Engineer: The target is a bacterial PemK/MazF family toxin from a type II toxin-antitoxin system: MPITIHPKVGQILLCDFSRGFKEPEMVKPERPVIVLSPEMKGRPRLVTVVALSTTPPNPVMPYHLELPRACLPQLGRFQDRRSWVKGDMVYAVGFHRLELIRLGKRDPNTGKRLYFKDRLGRERMRDVYACVLQALNLGRLEPHL

The starting antibody Fv is: VH: QVQLQESGPGLVKPSETLSLTCTVSGFSDSPIYLHWVRQAPGKGLEWLGVITRSGATGYNTPFTSRLTISVDTSKNQFSLKLSSVTAADTAVYYCARLWPPTTQHWGQGTLVTVSS VL: EIVLTQSPDFQSVTPKEKVTITCRASQSVNNNLHWYQQKPDQSPKLLIKHTSVLESGIPSRFSGSGSGTDFTLTINSLEAEDAATYYCQQSLNYALTFGQGTKLEIK

Structure prediction before any mutation:
Amino acid sequence: MPITIHPKVGQILLCDFSRGFKEPEMVKPERPVIVLSPEMKGRPRLVTVVALSTTPPNPVMPYHLELPRACLPQLGRFQDRRSWVKGDMVYAVGFHRLELIRLGKRDPNTGKRLYFKDRLGRERMRDVYACVLQALNLGRLEPHL
Amino acid sequence: QVQLQESGPGLVKPSETLSLTCTVSGFSDSPIYLHWVRQAPGKGLEWLGVITRSGATGYNTPFTSRLTISVDTSKNQFSLKLSSVTAADTAVYYCARLWPPTTQHWGQGTLVTVSS
Amino acid sequence: EIVLTQSPDFQSVTPKEKVTITCRASQSVNNNLHWYQQKPDQSPKLLIKHTSVLESGIPSRFSGSGSGTDFTLTINSLEAEDAATYYCQQSLNYALTFGQGTKLEIK
């Protein structure tokens, strides 16, 4: 189900790239993403995000960031894998492409599906922005993060 | 306080494998990007490769056939193995954490001499 | 591979004078160019990051400038403790590469 409320910076969502994106812009129809942009006046239902991958980069580059396992649920596509921020894969996407990550279980009291809602904290987001800045050739801004 | 310490034999015979360990302390769950850099006597600095906490690597092209960098995360130990060494591999070997690229911690370096 | 070429290889300088060292990259590194000082039997020490940003604890007599392919390290009013070898280094891509070094001696 697509989101209807603007997500928080550092939130991790699933993004549908299956329509309107072509190689080399995106090679997979669905990817997890990290929210980079806050809600801004005059920008309804649009979010800037950075892509994640569970495939290790080969070779590792300065714009790649390996996330701790605790940043993501150890279920489904994330099971027994590390996730990597691809700092060169930044996109502006509408709410219709974004949905919460399912935990694969239900609340025993309400019967409703449970979703992953954790946000990356300040230190982790500093690392995420650092690898994005590296990809944008703005590495000198890193000390200000 | 991040601290890095290289260790290993100071003398290696030609054609054998040079093997070094870098022990790292002072990290919590921050990214570890552990680099190996060497410096032959009287020469400049030469980057060998990088490894992450989970073992993803990048190697300098001339060394791809001879160099292996590995990690034992239970001991916070990073290893370098360079096979088929010659006198040209005599150098001071450093491990360094370079992440982001300008946040740096260097080991003291250890001299490895390749000699009969 | 990005090759960095420093100039000069060696310089003998009188105390209190201004020193300039140049680094030229074989292709643009934008501002991903850093400067190190290395004294005998010591690990390299970062002086200048991202072309012109002084590392914490480094004296203000050190400065950096340039962009793209041409970069300069400047030491205003040289002091005896500045006798060392200086290296430029790029971080645009792995493999990281260093300049060949500039050895600085005090007269």

Analyst: All structures here are modeled, so every effect on binding is a prediction rather than a measurement.

Engineer: Numbering each chain sequentially, the first round makes heavy-chain Y to F at position 33 and light-chain N to S at position 31. What happens?

Analyst: Computed binding goes down. Heavy-chain Y33 in CDR-H1 hydrogen-bonds to the backbone of target H64 and E66, and F lacks its hydroxyl. That may be the cost, though light-chain N31, which grazes target N137 and R140, changes too. The variant has no reliable pose to check.

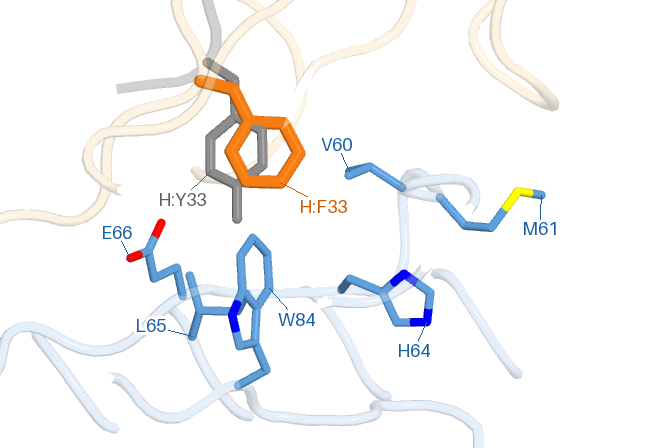
Heavy-chain Y to F at position 33 near target H64 and E66, with the old side chain gray, the new one orange and target residues blue. Here and below, any dashes link polar atoms that lie close in one sampled model; the text counts only contacts that most of the models share.

Engineer: What about heavy-chain Y to F at position 33 and W to N at 99, with light-chain H to A at 50 and Y to I at 94?

Analyst: That scores far below the parent and cannot be placed confidently. Besides the hydroxyl, it removes rings that rest on the target: heavy-chain W99 on L65, light-chain H50 on G139 and R140, and light-chain Y94 on V60, M61 and P62. Lost packing probably contributes.

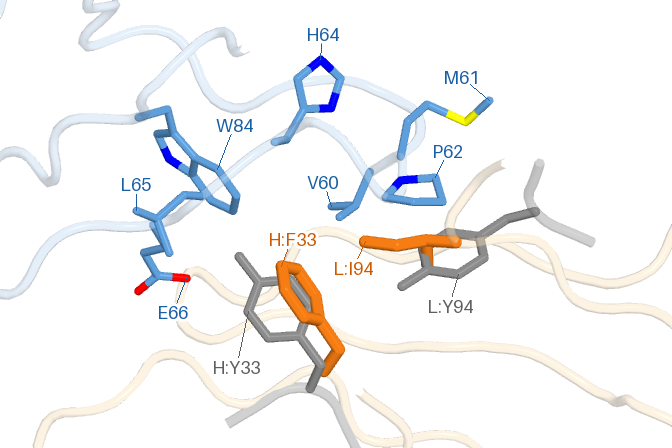
Heavy-chain Y to F at position 33 and light-chain Y to I at 94, laid onto the parent's pose near target V60, M61 and H64.

Engineer: And heavy-chain P to A at position 101?

Analyst: It scores below the parent, with an uncertain pose. This CDR-H3 proline only brushes target Q134, so contacts explain little. Its rigidity may help shape the loop.

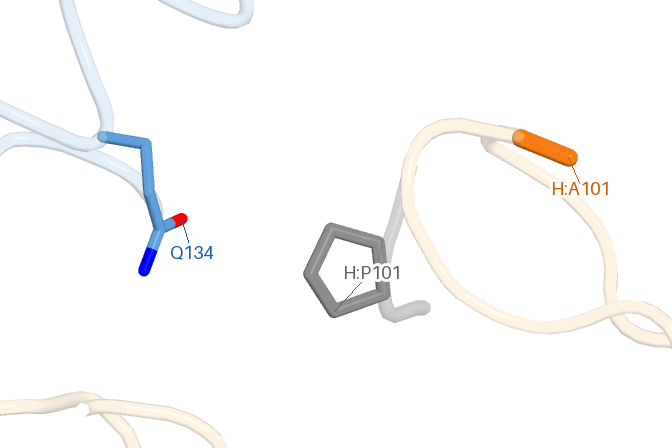
Heavy-chain P to A at position 101, overlaid on the parent's pose beside target Q134.

Engineer: How does heavy-chain G to Y at position 58 fare?

Analyst: Computed binding goes down sharply, and no dependable pose emerges. The CDR-H2 glycine just reaches target P59, and a large ring might crowd that spot or distort the antibody loop.

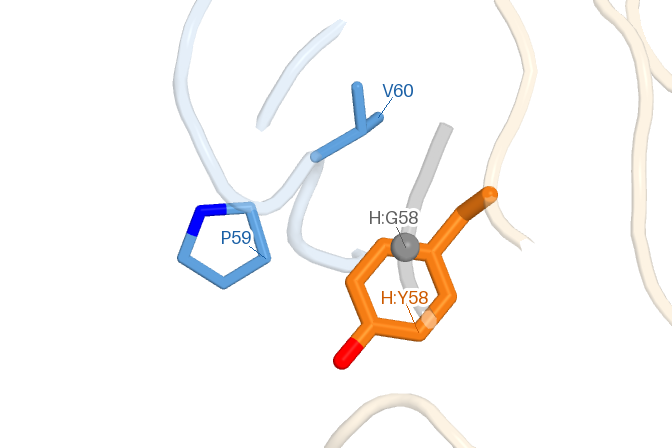
Heavy-chain G to Y at position 58 beside target P59 and V60.

Engineer: Next come heavy-chain S to T at position 54, T to P at 57 and W to L at 99, plus light-chain S to N at 52.

Analyst: The set scores far below the parent. Heavy-chain S54 originally hydrogen-bonds to target E66, and heavy-chain W99 covers target L65; the other two sites make glancing contact. A disturbed CDR-H2 or reduced packing could be responsible, but the new pose is too uncertain to tell.

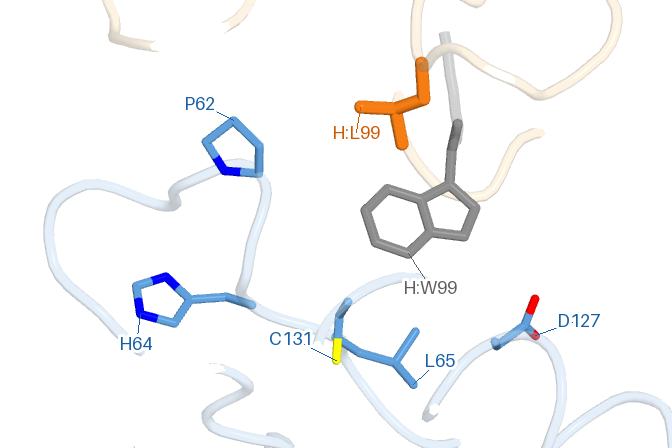
Heavy-chain W to L at position 99, laid onto the parent's pose near target L65 and C131.

Engineer: What of heavy-chain D to E at position 29 and W to Y at 99, with light-chain S to L at 91 and Y to A at 94?

Analyst: Computed binding goes down a long way. In the parent, heavy-chain D29 forms a salt bridge with target R124, the light-chain S91 backbone bonds to target Q134, and both aromatics supply packing. Without a trustworthy pose or separate substitutions, the cause stays open.

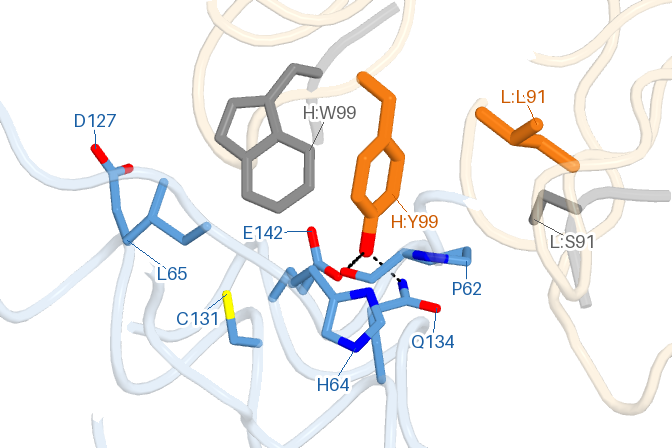
Heavy-chain W to Y at position 99 and light-chain S to L at 91, near target L65 and Q134.

Engineer: And heavy-chain D to Y at position 29 alone?

Analyst: It scores far below the parent, with no settled pose. Neutral, bulky Y cannot reproduce this CDR-H1 aspartate's salt bridge to target R124, so charge or size may be at fault.

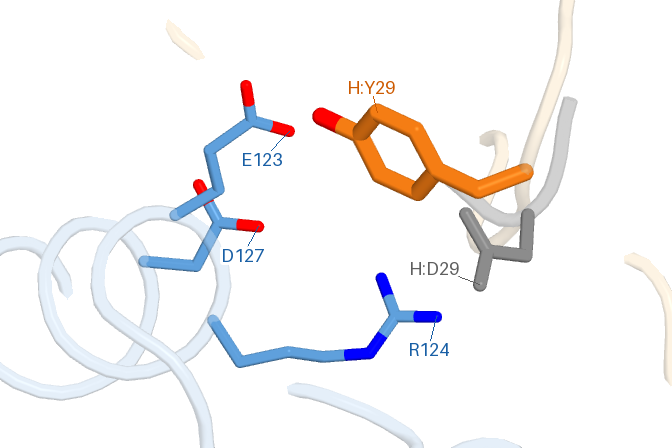
Heavy-chain D to Y at position 29 near target E123, R124 and D127.

Engineer: What does heavy-chain W to I at position 99 do?

Analyst: Computed binding goes down steeply, and the pose becomes unreliable. I is hydrophobic too, so CDR-H3 probably needs the broad tryptophan ring against target L65. That fits the combinations carrying N, L or Y here.

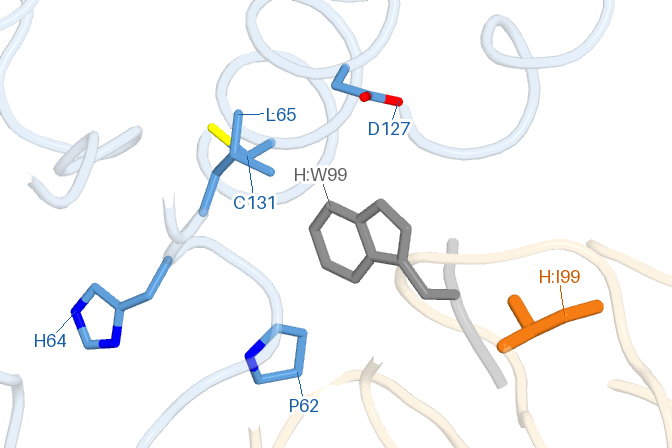
Heavy-chain W to I at position 99, overlaid on the parent's pose near target P62, L65 and C131.

Engineer: How about heavy-chain Y to H at position 33?

Analyst: This scores above the parent and replaces it. H keeps the hydrogen bond to the target H64 backbone but gives up the one to E66. Heavy-chain W99 gains packing against target C131, and heavy-chain T102 against target E142 and P143, while heavy-chain D29 loses its backbone bond to target R124. A smaller ring that still hydrogen-bonds may let CDR-H3 settle closer.

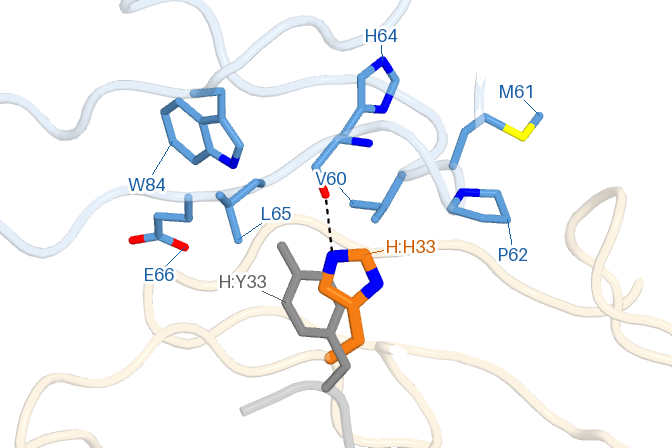
Heavy-chain Y to H at position 33 near target H64, L65 and E66.

Engineer: Now take heavy-chain H to Y at position 33, with light-chain N to F at 30, N to D at 31 and N to S at 93.

Analyst: That scores far below the new parent. Light-chain D31 gains a salt bridge to target R140, light-chain F30 keeps packing but no hydrogen bond at target N137, and light-chain position 93 stays peripheral. Heavy-chain T57 loses its backbone bond with target V60, and heavy-chain W99 its packing against target P62. Restoring Y plausibly contributes.

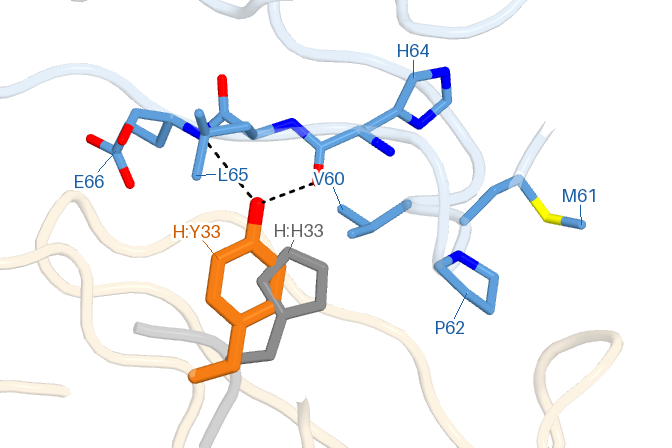
Heavy-chain H to Y at position 33 near target V60, P62 and H64.

Engineer: What follows from heavy-chain T to Y at position 102, with light-chain N to F at 30, V to I at 53 and N to V at 93?

Analyst: Computed binding goes up, and all four carry forward. Light-chain I53 in CDR-L2 now leans against target R140, and heavy-chain P101 against target A130. Heavy-chain Y102 gives up threonine's bond to target E142 and its packing there, light-chain F30 meets target N137 without a hydrogen bond, and light-chain V93 only skims target P62. Added nonpolar contact may outweigh the lost bonds, but no substitution earns individual credit.

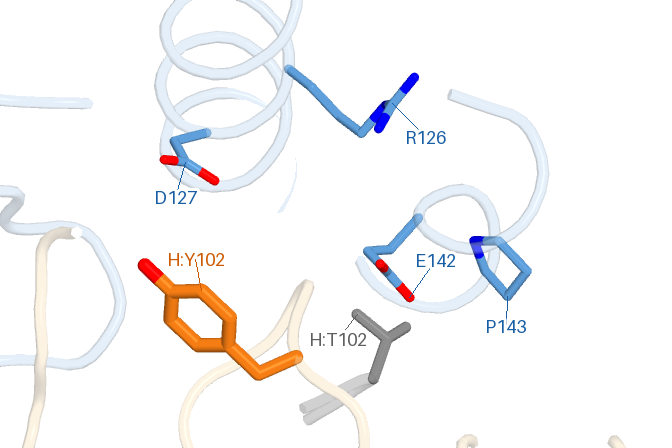
Heavy-chain T to Y at position 102 near target D127, E142 and P143.

Engineer: And heavy-chain S to G at position 28 with light-chain S to G at 91?

Analyst: The pair scores above the parent and is kept. Heavy-chain position 28 has no consistent target contact either way. Light-chain position 91 in CDR-L3 loses its backbone bond to target Q134, while light-chain K49 gains a salt bridge to target E142. Glycine may let the loops adjust, but the local contacts don't explain the gain.

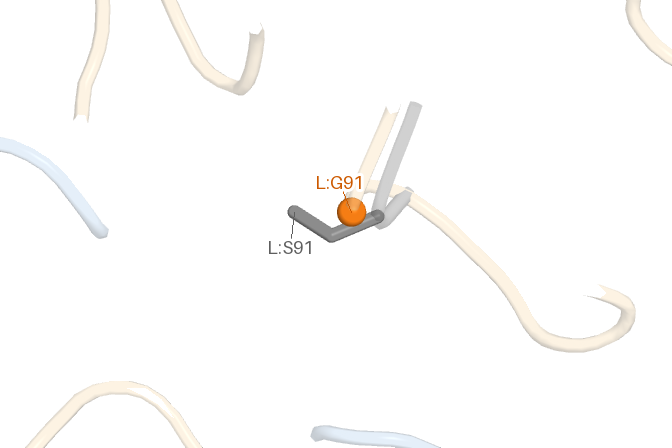
Light-chain S to G at position 91, with no target residue near enough to draw.

Engineer: Next are heavy-chain D to A at position 29, P to S at 31 and R to I at 53, plus light-chain K to E at 49.

Analyst: Computed binding goes down heavily, leaving no convincing pose. In the parent, heavy-chain D29 and P31 rest against target P68 and L65 respectively, while heavy-chain R53 grazes target E66 and R82. The light-chain framework substitution turns the partner of target E142 negative, so repulsion may add to lost packing.

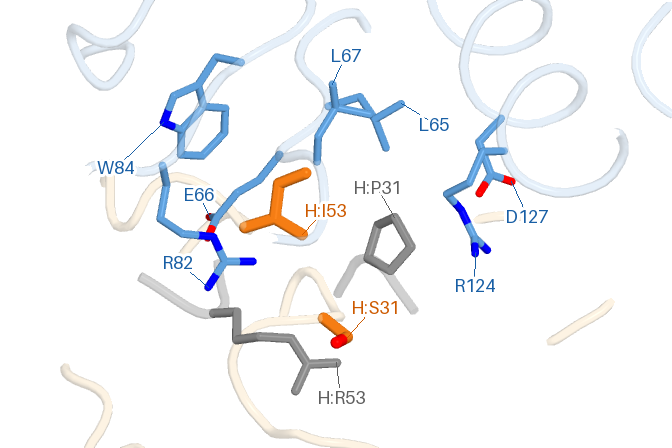
Heavy-chain P to S at position 31 and R to I at 53, laid onto the parent's pose near target L65, E66 and R82.

Engineer: What about light-chain H to A at position 50 by itself?

Analyst: It scores below the parent. This CDR-L2 histidine hydrogen-bonds to target E142 and the G139 backbone. Alanine retains only packing against target R140, and the light-chain K49 salt bridge also disappears, suggesting that the polar ring organizes this patch.

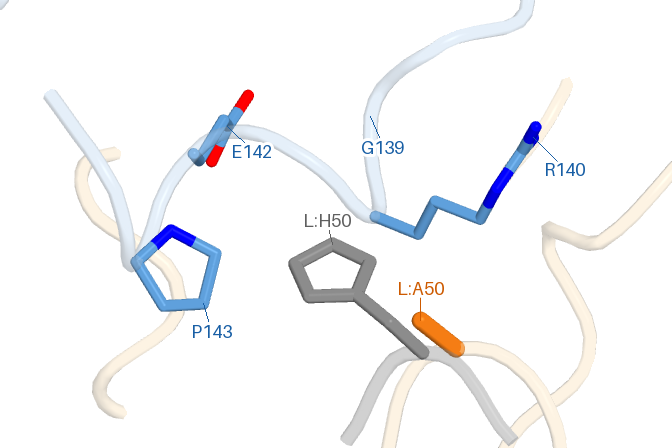
Light-chain H to A at position 50 near target G139, R140 and E142.

Engineer: And heavy-chain H to Y at position 33 with G to N at 58?

Analyst: Together they score far below the parent. Heavy-chain Y33 keeps the bond to target H64, and heavy-chain N58 adds packing with target P59 and a bond to the V60 backbone. However, target E142 loses its salt bridge with light-chain K49 and its packing with light-chain H50. Gains on one side may shift the antibody away from the other.

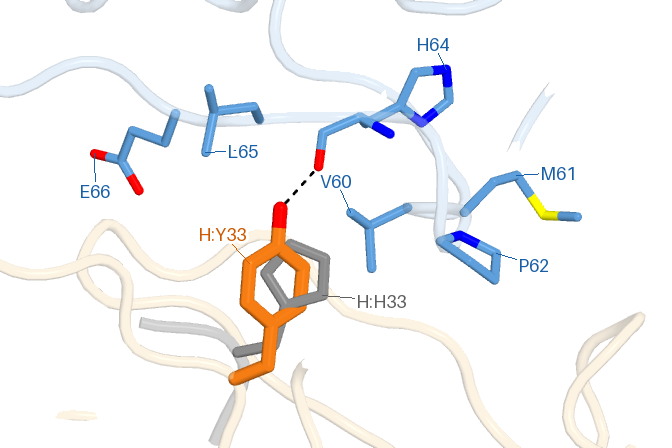
Heavy-chain H to Y at position 33 beside target H64, L65 and E66.

Engineer: How do heavy-chain G to D at position 58 and light-chain F to L at 30 fare?

Analyst: Computed binding goes down sharply, and the pose is unresolved. Light-chain position 30 in CDR-L1 loses the ring that lies against target N137. Still, every variant replacing heavy-chain G58 drops steeply, which suggests glycine suits the spot beside target P59 and V60.

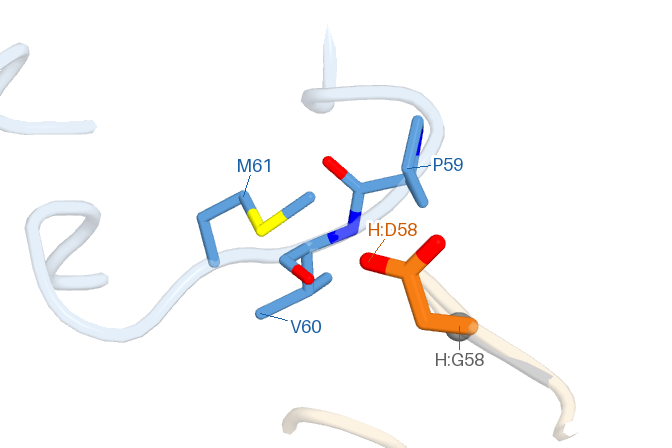
Heavy-chain G to D at position 58, overlaid on the parent's pose near target P59, V60 and M61.

Engineer: What about heavy-chain D to N at position 29 and P to V at 100, with light-chain I to L at 53 and L to G at 92?

Analyst: This scores far below the parent. Heavy-chain position 29 trades packing with target P68 for a backbone bond to target R124, light-chain L53 reaches target R140 as well as P143, and the other two sites remain marginal. Light-chain N32 gains a bond to target N137, and light-chain Y94 swaps target V60 for P59. Target E142 again loses the light-chain K49 salt bridge and H50 packing, which may outweigh the gains.

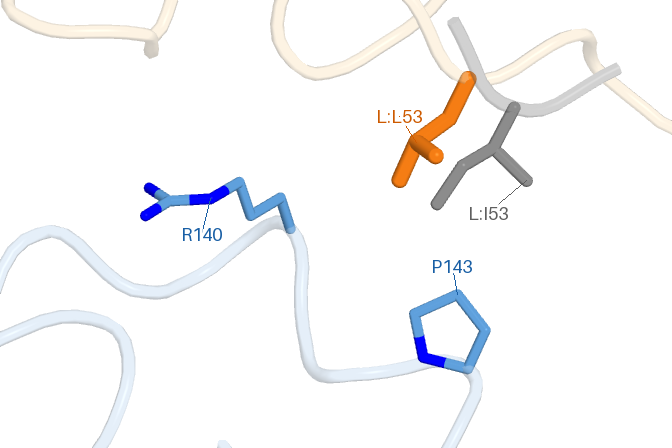
Light-chain I to L at position 53 near target R140 and P143.

Engineer: Which design is best overall?

Analyst: The one carrying heavy-chain G28, H33 and Y102 with light-chain F30, I53, G91 and V93. It scores far above the start and has a confidently predicted interface: VH: QVQLQESGPGLVKPSETLSLTCTVSGFGDSPIHLHWVRQAPGKGLEWLGVITRSGATGYNTPFTSRLTISVDTSKNQFSLKLSSVTAADTAVYYCARLWPPYTQHWGQGTLVTVSS VL: EIVLTQSPDFQSVTPKEKVTITCRASQSVFNNLHWYQQKPDQSPKLLIKHTSILESGIPSRFSGSGSGTDFTLTINSLEAEDAATYYCQQGLVYALTFGQGTKLEIK

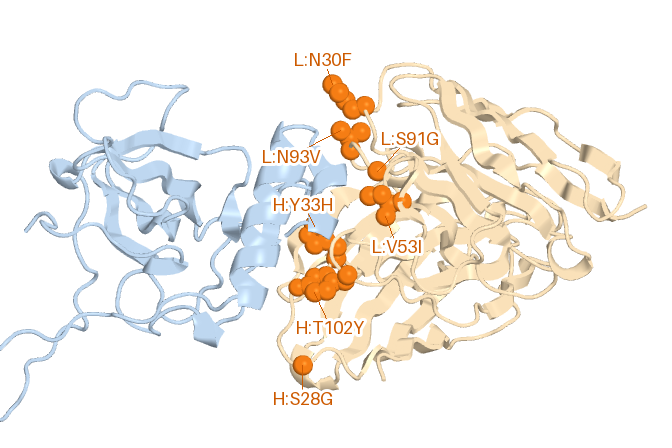
The final complex, with the target pale blue, the binder pale orange and side chains that differ from the start as orange spheres.

Engineer: So what does this target want from a binder?

Analyst: On the heavy chain, the predictions favor a broad W99 against target L65, D127 and C131, and a compact, polar H33 bonding to the target H64 backbone. They also favor keeping heavy-chain D29, G58 and P101. The small hydroxyl residues at heavy-chain 52 and 54 bond to target E66, though neither is tested alone.

On the light chain, they favor a polar ring, H50, at target G139 and E142. Light-chain K49 supplies a positive partner for that glutamate, and light-chain Y94 covers target V60 through P62, though both are varied only in combinations.

The predictions argue against shrinking heavy-chain W99, adding a side chain at heavy-chain 58, placing a bulky ring at heavy-chain 29, or gaining local contacts at the expense of those around target E142.